# A nanobody against a HigA-family antidote protein

The starting design is a nanobody (VHH) directed at a HigA-family addiction module antidote protein from Acidobacteriota. All structures and effects described here come from computational prediction and scoring of the interface, not from measurement.

Target, possibly one domain of the protein: MLLEEFLKPLGLRQVDAAHRLGISVHRLNEIVLGKRGITADTALRLSRLLDTSAQCWMRLQAEWDIHRAIEPAGEPATGFRRRTRARTS

Starting nanobody: QVQLQESGGGLVQAGGSLRLSCAASGTLFNILAMGWYRQAPGKEREFVAAILGGGATNYADSVKGRFTISRDNAKNTVYLQMNSLKPEDTAVYYCAVFEWRGGLRGYRRYWGQGTQVTVSS

Folding the sequences together gives this model.
Amino acid sequence: MLLEEFLKPLGLRQVDAAHRLGISVHRLNEIVLGKRGITADTALRLSRLLDTSAQCWMRLQAEWDIHRAIEPAGEPATGFRRRTRARTS
Amino acid sequence: QVQLQESGGGLVQAGGSLRLSCAASGTLFNILAMGWYRQAPGKEREFVAAILGGGATNYADSVKGRFTISRDNAKNTVYLQMNSLKPEDTAVYYCAVFEWRGGLRGYRRYWGQGTQVTVSS
């Protein structure tokens, strides 16, 4: 996960990062493990810590959610539905 | 396309001071953090200090209180002020820049070539 790959090189343990963000270590750990998504509140906290836009974190979460939905579905077979648009999933 | 150039290393007696500089050239988007790392002979590269985009700093316990990281945003330059140097601080020091250009594939990490710091007793 991007957050874990970012935190380790900076010498930040999850405890340290959680403290800097003002959230619980449990909450951060769940985000790192992929058990919890990045909420708008967390995105705002990240934006202040890193001087980024909060929108970039929400966009990243959306891309991740779509990626997970495609990959674990595991069924790439296309079904014919209507001619207007072909879709695989 | 991004190049990092470290400078300021050298030989110094224990108790002395050095200031390392790292200038980033090229086009950078969002710099999430800049940092310093070191590698002594026969050891793995270890974290020394980092400065986050929002200004917060983090230090390895072994250097806390002796080293200070700072950044000049106008020059995309990060500095490491090293005071009260000890022989165990002897290592090649590397600069790193952490860039994010957005999205899942937008994360970039850049490394400098390293500068030798030698602390004699």

Numbering is sequential along each chain, with no antibody scheme applied. The nanobody's Leu32, Ala33, Phe47, Ala50 and Phe98 gather around target Phe6, Pro9 and Leu10. In CDR2, Leu52 rests on target Leu49 and Leu50, while Gly54, Thr57 and Asn58 supply hydrogen bonds. In CDR3, Trp100 lies against target Leu2, Cys56, Trp57 and Leu60, and Leu104 reaches along the target helix to Glu63, Trp64 and His67.

Each mutant is made from, and compared with, the best design so far, called the parent.

## A50F, G54M and W100A

Together, A50F, G54M and W100A are predicted to destabilize the complex severely, and the parent stands. No reliable pose emerges. The mutant removes the indole that covers target Cys56, Trp57 and Leu60 and adds bulk beside target Leu10 and Leu49, so either lost packing or crowding could be responsible.

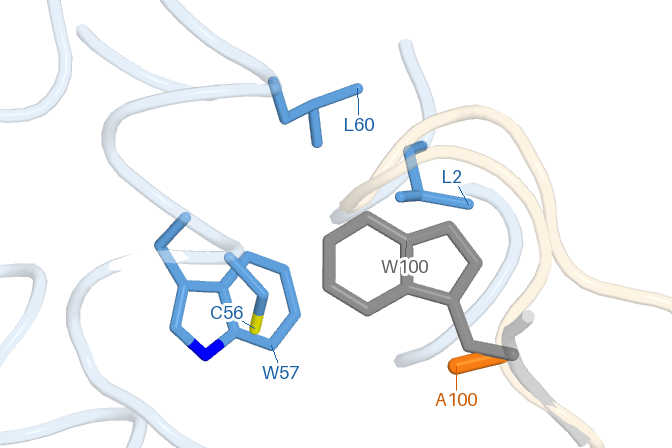
W100A is laid onto the parent's pose near target Leu2, Cys56, Trp57 and Leu60, with the old side chain gray, the new one orange and target residues blue. In every panel, a dashed line is a polar contact in that particular model; the text goes by what most predictions agree on, which may be fewer bonds.

## G53P, N58Y and F98G

The G53P, N58Y and F98G mutant is far less likely to bind, by the model, which cannot place it with confidence. In the parent, Asn58 hydrogen-bonds to the backbone of target Leu10 and Gly11, and Phe98 covers target Pro9 and Leu10. Tyrosine probably cannot mimic the compact amide, and glycine offers nothing to pack.

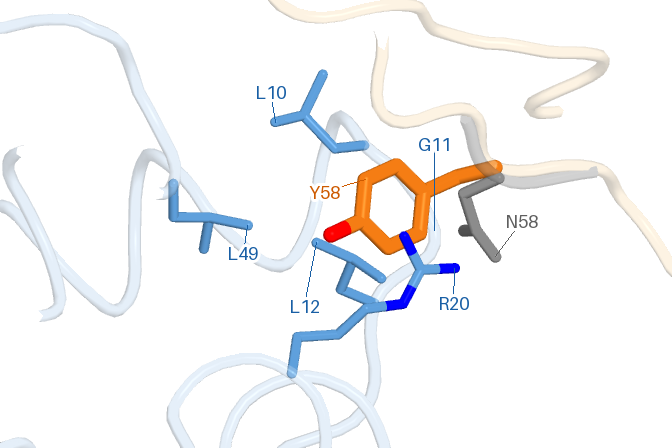
N58Y is overlaid on the parent's pose beside target Leu10, Gly11 and Leu12.

## W100F and Y107I

W100F with Y107I is predicted to be tolerated, with too little change to replace the parent. The smaller ring keeps target Cys56, Trp57 and Leu60 but loses Leu2. Binder position 107 shifts from target Leu2 to Phe6, and binder Leu52 picks up target Leu12, so gains may balance losses.

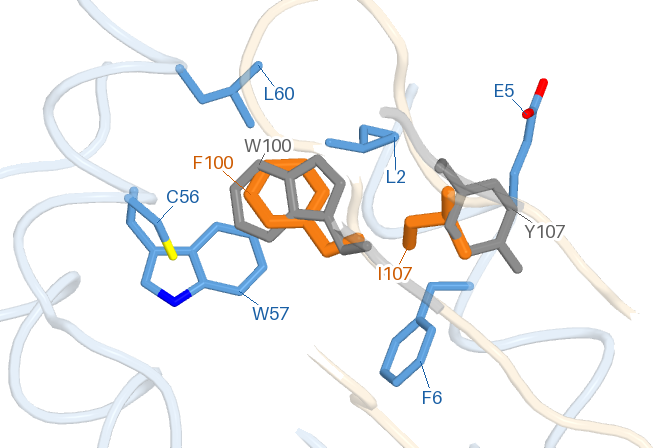
W100F and Y107I appear with target Leu2, Phe6, Cys56, Trp57 and Leu60.

## L32F and Y107I

Pairing L32F with Y107I is predicted to boost binding, and this mutant becomes the parent. Binder Phe32 brings a broader surface to the same target partners, Phe6 and Leu50, while binder Ile107 spans target Leu2, Glu5 and Phe6. The nanobody's Trp100 trades target Leu2 for Phe6 and Thr52, and its Ala33 leaves Phe6. Fuller burial of that target ring is a plausible cause, though neither substitution is tested alone.

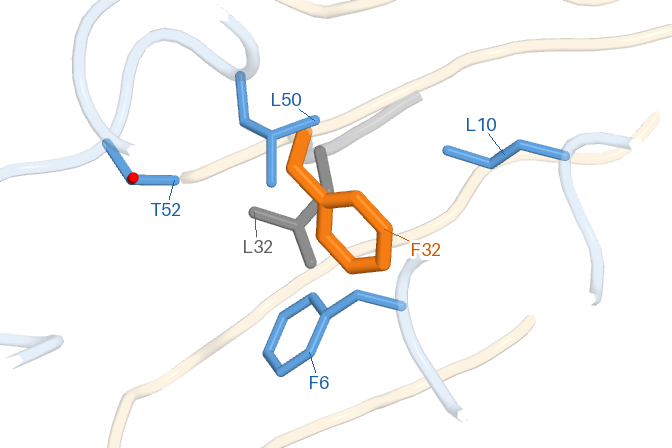
L32F is shown among target Phe6, Leu10, Leu50 and Thr52.

## A33I, L52S and I107S

A33I, L52S and I107S are predicted to diminish binding sharply and are not kept. The pose is uncertain. Small, polar serines replace side chains that cover target Leu10, Leu49, Leu50 and Phe6, which may leave this nonpolar surface exposed.

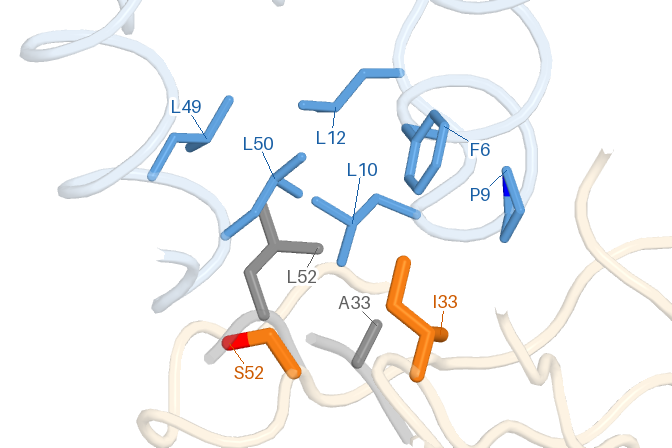
L52S and A33I appear with target Phe6, Leu10, Leu49 and Leu50.

## F32I and G54D

The combination of F32I and G54D is predicted to be highly damaging, and yields no dependable structure. The parent's Gly54 makes a backbone-to-backbone hydrogen bond with target Leu49, a close approach that aspartate may hinder, especially near target Asp51. Losing the binder's ring against target Phe6 could also contribute.

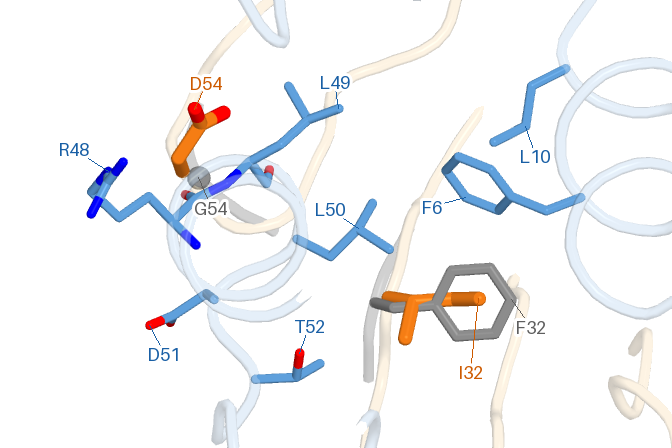
G54D and F32I are drawn with target Phe6, Leu49, Leu50 and Asp51.

## G53H and L104M

With G53H and L104M, the nanobody is less likely to bind, by the model, so the parent remains. Binder Met104 still lies along the helix but loses target Leu60 and the backbone hydrogen bond to Glu63. Binder Leu52 and Gly54 both release target Leu49. New hydrogen bonds to target Asp51 and Glu5 apparently do not compensate.

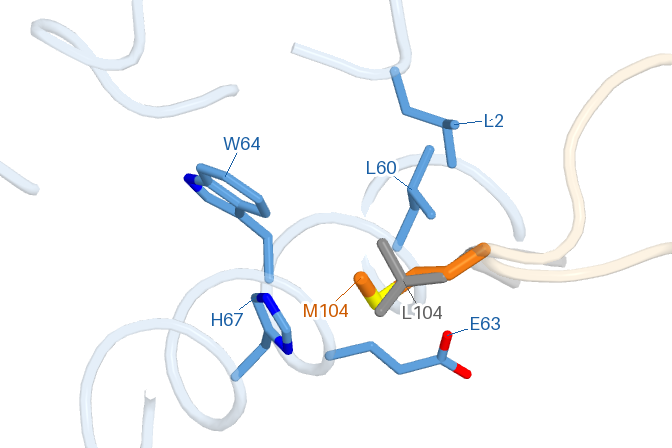
L104M is shown with target Leu2, Leu60, Glu63, Trp64 and His67.

## L52F and F98H

L52F and F98H are predicted to stabilize the complex, and both pass into the new parent. Binder Phe52 keeps target Leu10 and Leu49 and exchanges Leu50 for Leu12. Binder His98 retains only target Pro9, which binder Phe32 now also touches. The nanobody's Ala33 leaves target Leu10, and its Tyr37 loses a hydrogen bond to Pro9. An aromatic ring among the target leucines may outweigh these losses, but the gain belongs to the pair.

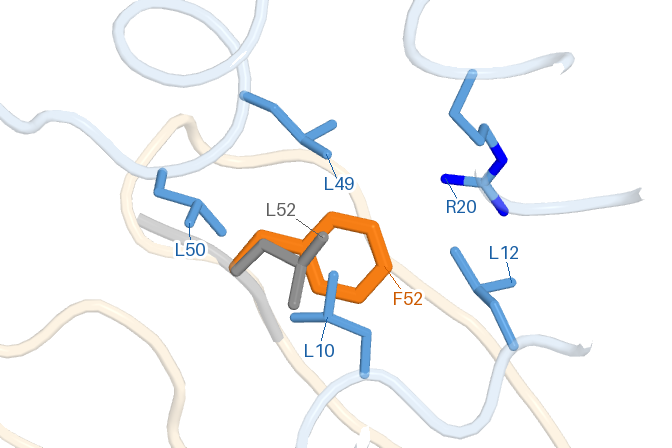
L52F appears among target Leu10, Leu12, Leu49 and Leu50.

## A56G and W100L

A56G with W100L is predicted to destabilize the complex greatly and is discarded. Binder Leu100 touches the same target residues as tryptophan, but presumably fills the space less well than an aromatic ring. Binder Leu104 loses target Leu60 and Trp64. Glycine at binder position 56 gives up a marginal contact with target Arg20 and may loosen CDR2.

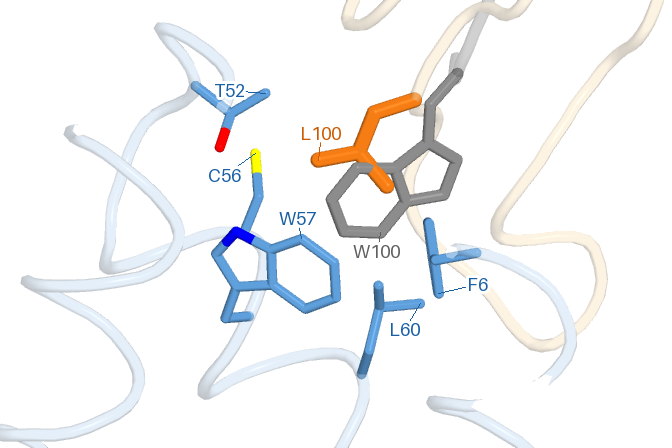
W100L is drawn with target Phe6, Thr52, Cys56, Trp57 and Leu60.

## A56N and G103N

Introducing A56N and G103N is predicted to diminish binding greatly. Binder Asn56 adds hydrogen bonds to target Arg48, Leu49 and Asp51, while binder Asn103 stays peripheral. However, the bond between binder Gly54 and target Leu49 disappears. The new polar contacts may not repay the cost of shedding water, or CDR3 may need its glycine.

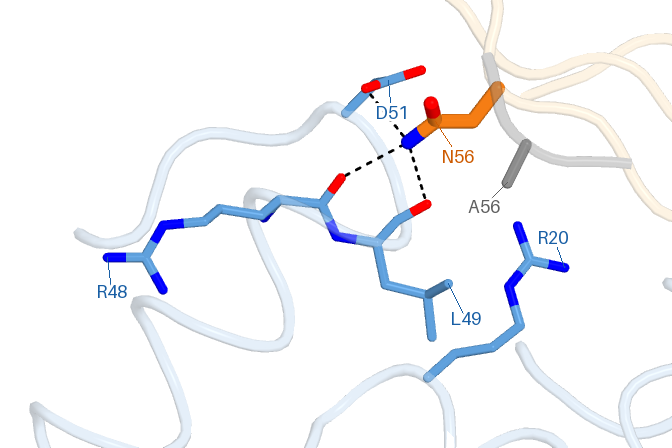
A56N is shown near target Arg20, Arg48, Leu49 and Asp51.

## F32M and T57W

F32M and T57W make a mutant that is much less likely to bind, by the model. Both positions keep their partners, so their own contacts do not explain the result. Elsewhere, binder Ala50 loses target Leu10, and binder Arg109 loses its hydrogen bond to the backbone of target Glu5, suggesting a shift in fit.

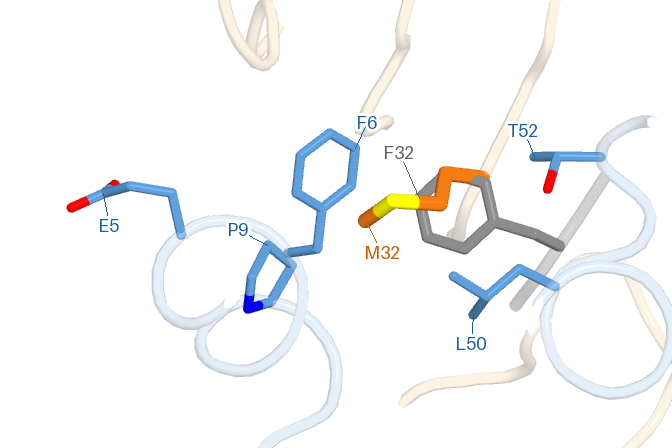
F32M appears with target Phe6, Pro9 and Leu50.

## T57P and R109M

The T57P and R109M pair is predicted to be very damaging. Binder Pro57 preserves the backbone hydrogen bond to target Arg20. Binder Met109, being uncharged, forfeits arginine's salt bridge with target Glu5, and the accompanying hydrogen bond goes too. That loss is a likely cause, although proline could also strain the nanobody.

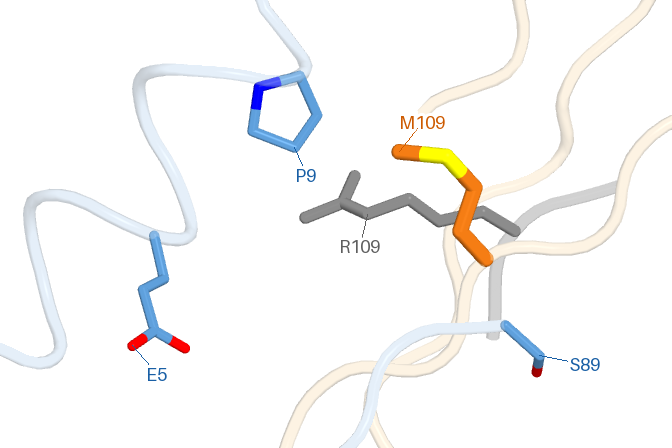
R109M is drawn with target Glu5 and Pro9.

## H98T and G103R

H98T combined with G103R is predicted to destabilize the complex strongly, leaving its arrangement unresolved. Threonine may be too short to reach target Pro9 as histidine does, and arginine may not fit where the parent's glycine only grazes the target.

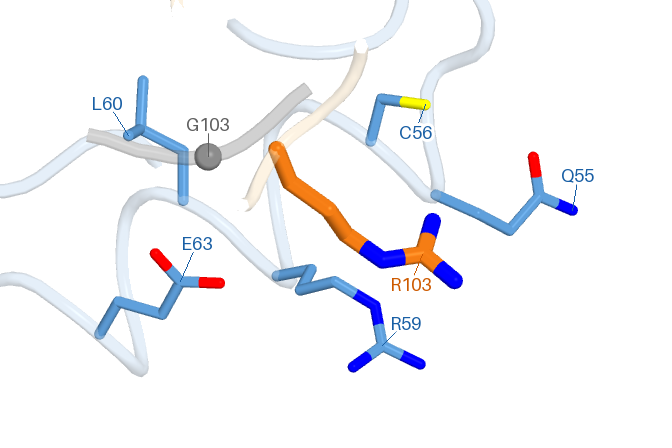
G103R is laid onto the parent's pose near target Arg59, Leu60 and Glu63.

## G103Y and I107V

The substitutions G103Y and I107V are predicted to diminish binding steeply. Binder Tyr103 gains packing against target Leu2 and Leu60, but binder Leu104 loses Leu60 and binder Trp100 loses target Thr52 and Trp57. The new ring seems to displace its neighbours. The binder's shorter Val107 also falls out of reach of target Phe6.

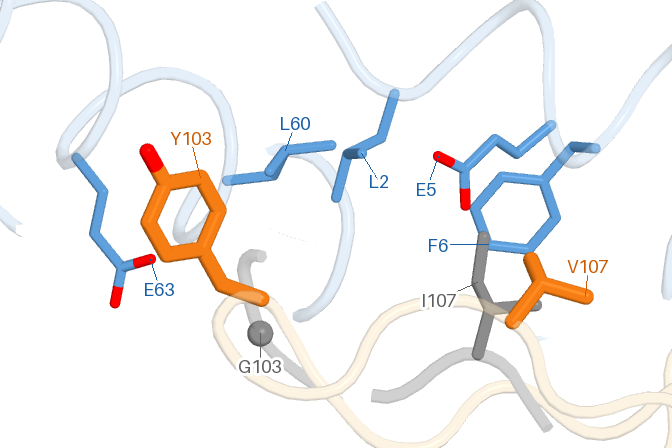
G103Y and I107V appear with target Leu2, Glu5, Phe6 and Leu60.

## F52D, W100L and L104Y

A mutant carrying F52D, W100L and L104Y is far less likely to bind, by the model. With no trustworthy pose, the reasons must be inferred from the parent. Aspartate would put a charge among target Leu10, Leu12 and Leu49, while the CDR3 substitutions reshape the surface that meets target Leu60.

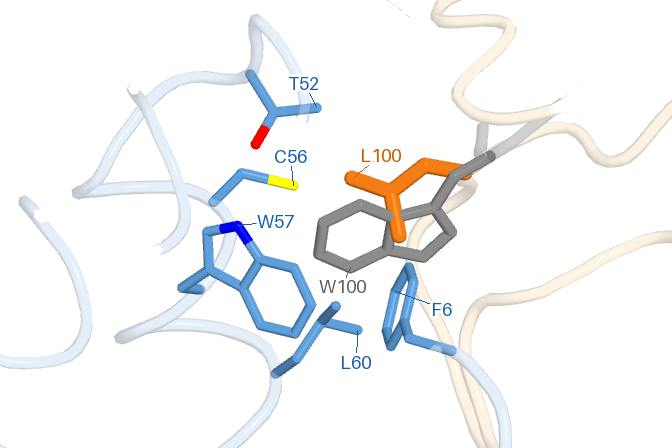
W100L is shown beside target Phe6, Cys56, Trp57 and Leu60.

## G53A and G54L

G53A and G54L are predicted to be severely damaging, and the model settles on no clear placement. The parent's glycines run close to target Leu49. Side chains here may crowd the target or disfavor the turn that supports the backbone hydrogen bond.

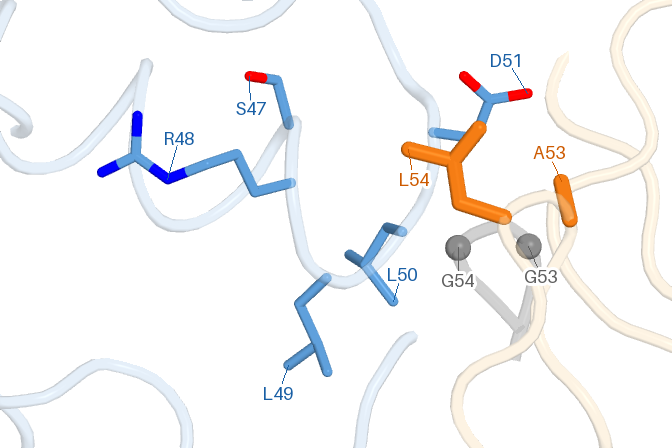
G54L and G53A are drawn with target Arg48, Leu49, Leu50 and Asp51.

## F52V and G103A

F52V plus G103A is predicted to destabilize the complex heavily, with no credible pose to inspect. Valine is nonpolar but probably too small to bridge target Leu10, Leu12 and Leu49. Every replacement of binder Gly103 so far accompanies a large predicted loss, so even alanine may disturb that loop.

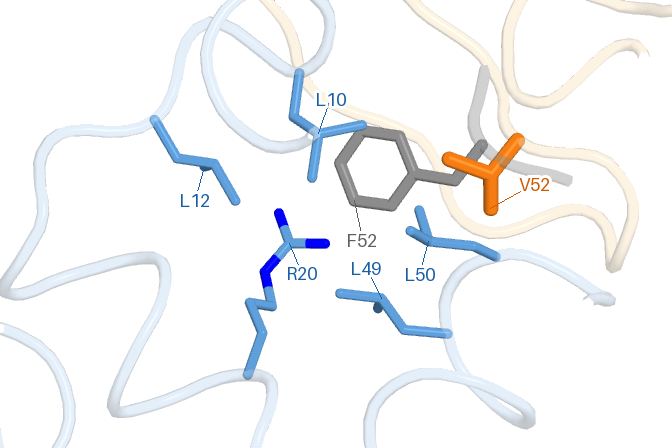
F52V is overlaid on the parent's pose among target Leu10, Leu12 and Leu49.

## N58V, L104K and I107R

N58V, L104K and I107R together are predicted to diminish binding drastically. The geometry is uncertain, but valine cannot make asparagine's side-chain hydrogen bonds to target Leu10 and Gly11. Lysine and arginine might seem suited to target Glu63 and Glu5, yet they replace side chains that also cover the target's nonpolar Leu60 and Phe6.

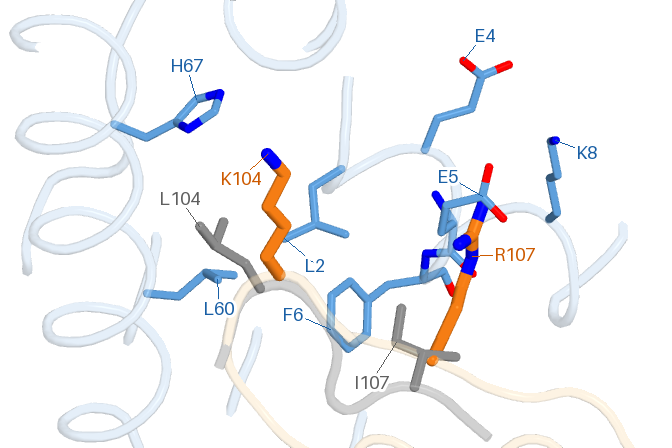
L104K and I107R are laid onto the parent's pose near target Glu5, Phe6, Leu60 and His67.

## F29S, E99D and L104I

The set of F29S, E99D and L104I is predicted to be advantageous and is carried forward. Binder Ile104 keeps target Leu60 and Glu63, including the backbone hydrogen bond, but leaves Trp64. Binder positions 29 and 99 have no persistent target contact before or after. Binder Asn30 gains a hydrogen bond to the backbone of target Asp51, perhaps through an adjustment of CDR1, though no single substitution can be credited.

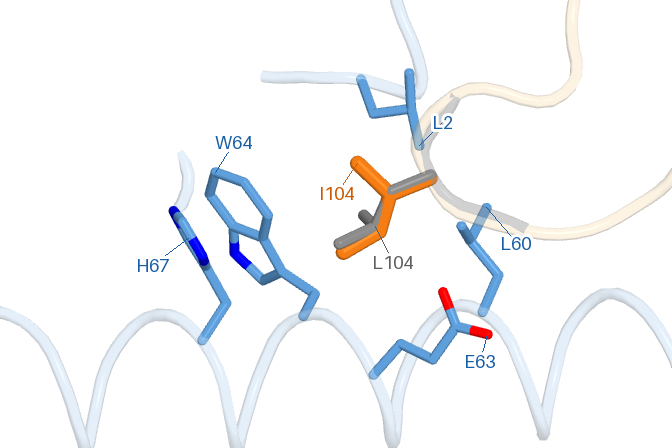
L104I appears with target Leu60, Glu63, Trp64 and His67.

## The resulting design

The best design overall carries F29S, L32F, L52F, F98H, E99D, L104I and Y107I. By the model, it is far more likely to bind than the starting nanobody. Its interface is confidently predicted and includes a salt bridge from framework Lys75 to target Asp51.

Final nanobody: QVQLQESGGGLVQAGGSLRLSCAASGTLSNIFAMGWYRQAPGKEREFVAAIFGGGATNYADSVKGRFTISRDNAKNTVYLQMNSLKPEDTAVYYCAVHDWRGGIRGIRRYWGQGTQVTVSS

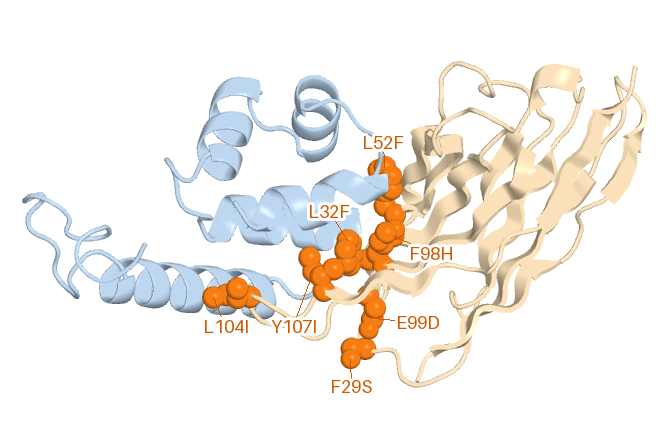
The whole final complex is shown with the target pale blue, the nanobody pale orange and the side chains that differ from the start as orange spheres.

## What this target wants from a binder

The predictions favor close nonpolar coverage of the target's hydrophobic face. On the binder, that means phenylalanine at 32 over target Phe6, Pro9 and Leu50, and phenylalanine at 52 among target Leu10, Leu12 and Leu49. Binder position 100 suits an aromatic ring against target Cys56, Trp57 and Leu60, with tryptophan retained and phenylalanine tolerated in one pairing. Branched aliphatic side chains at binder positions 104 and 107 cover target Leu60 and Phe6, and binder His98 rests on target Pro9.

Around this core, the predictions favor keeping the polar links: binder Gly54 to target Leu49, binder Asn58 to target Leu10 and Gly11, binder Arg109 to target Glu5, and the backbone of binder residue 104 to target Glu63.

They disfavor small or charged replacements at binder positions 52, 100, 104 and 107, and side chains in place of binder Gly53, Gly54 or Gly103. Because the substitutions come in groups, these preferences remain inferences. An added contact is best judged together with the existing contacts it displaces.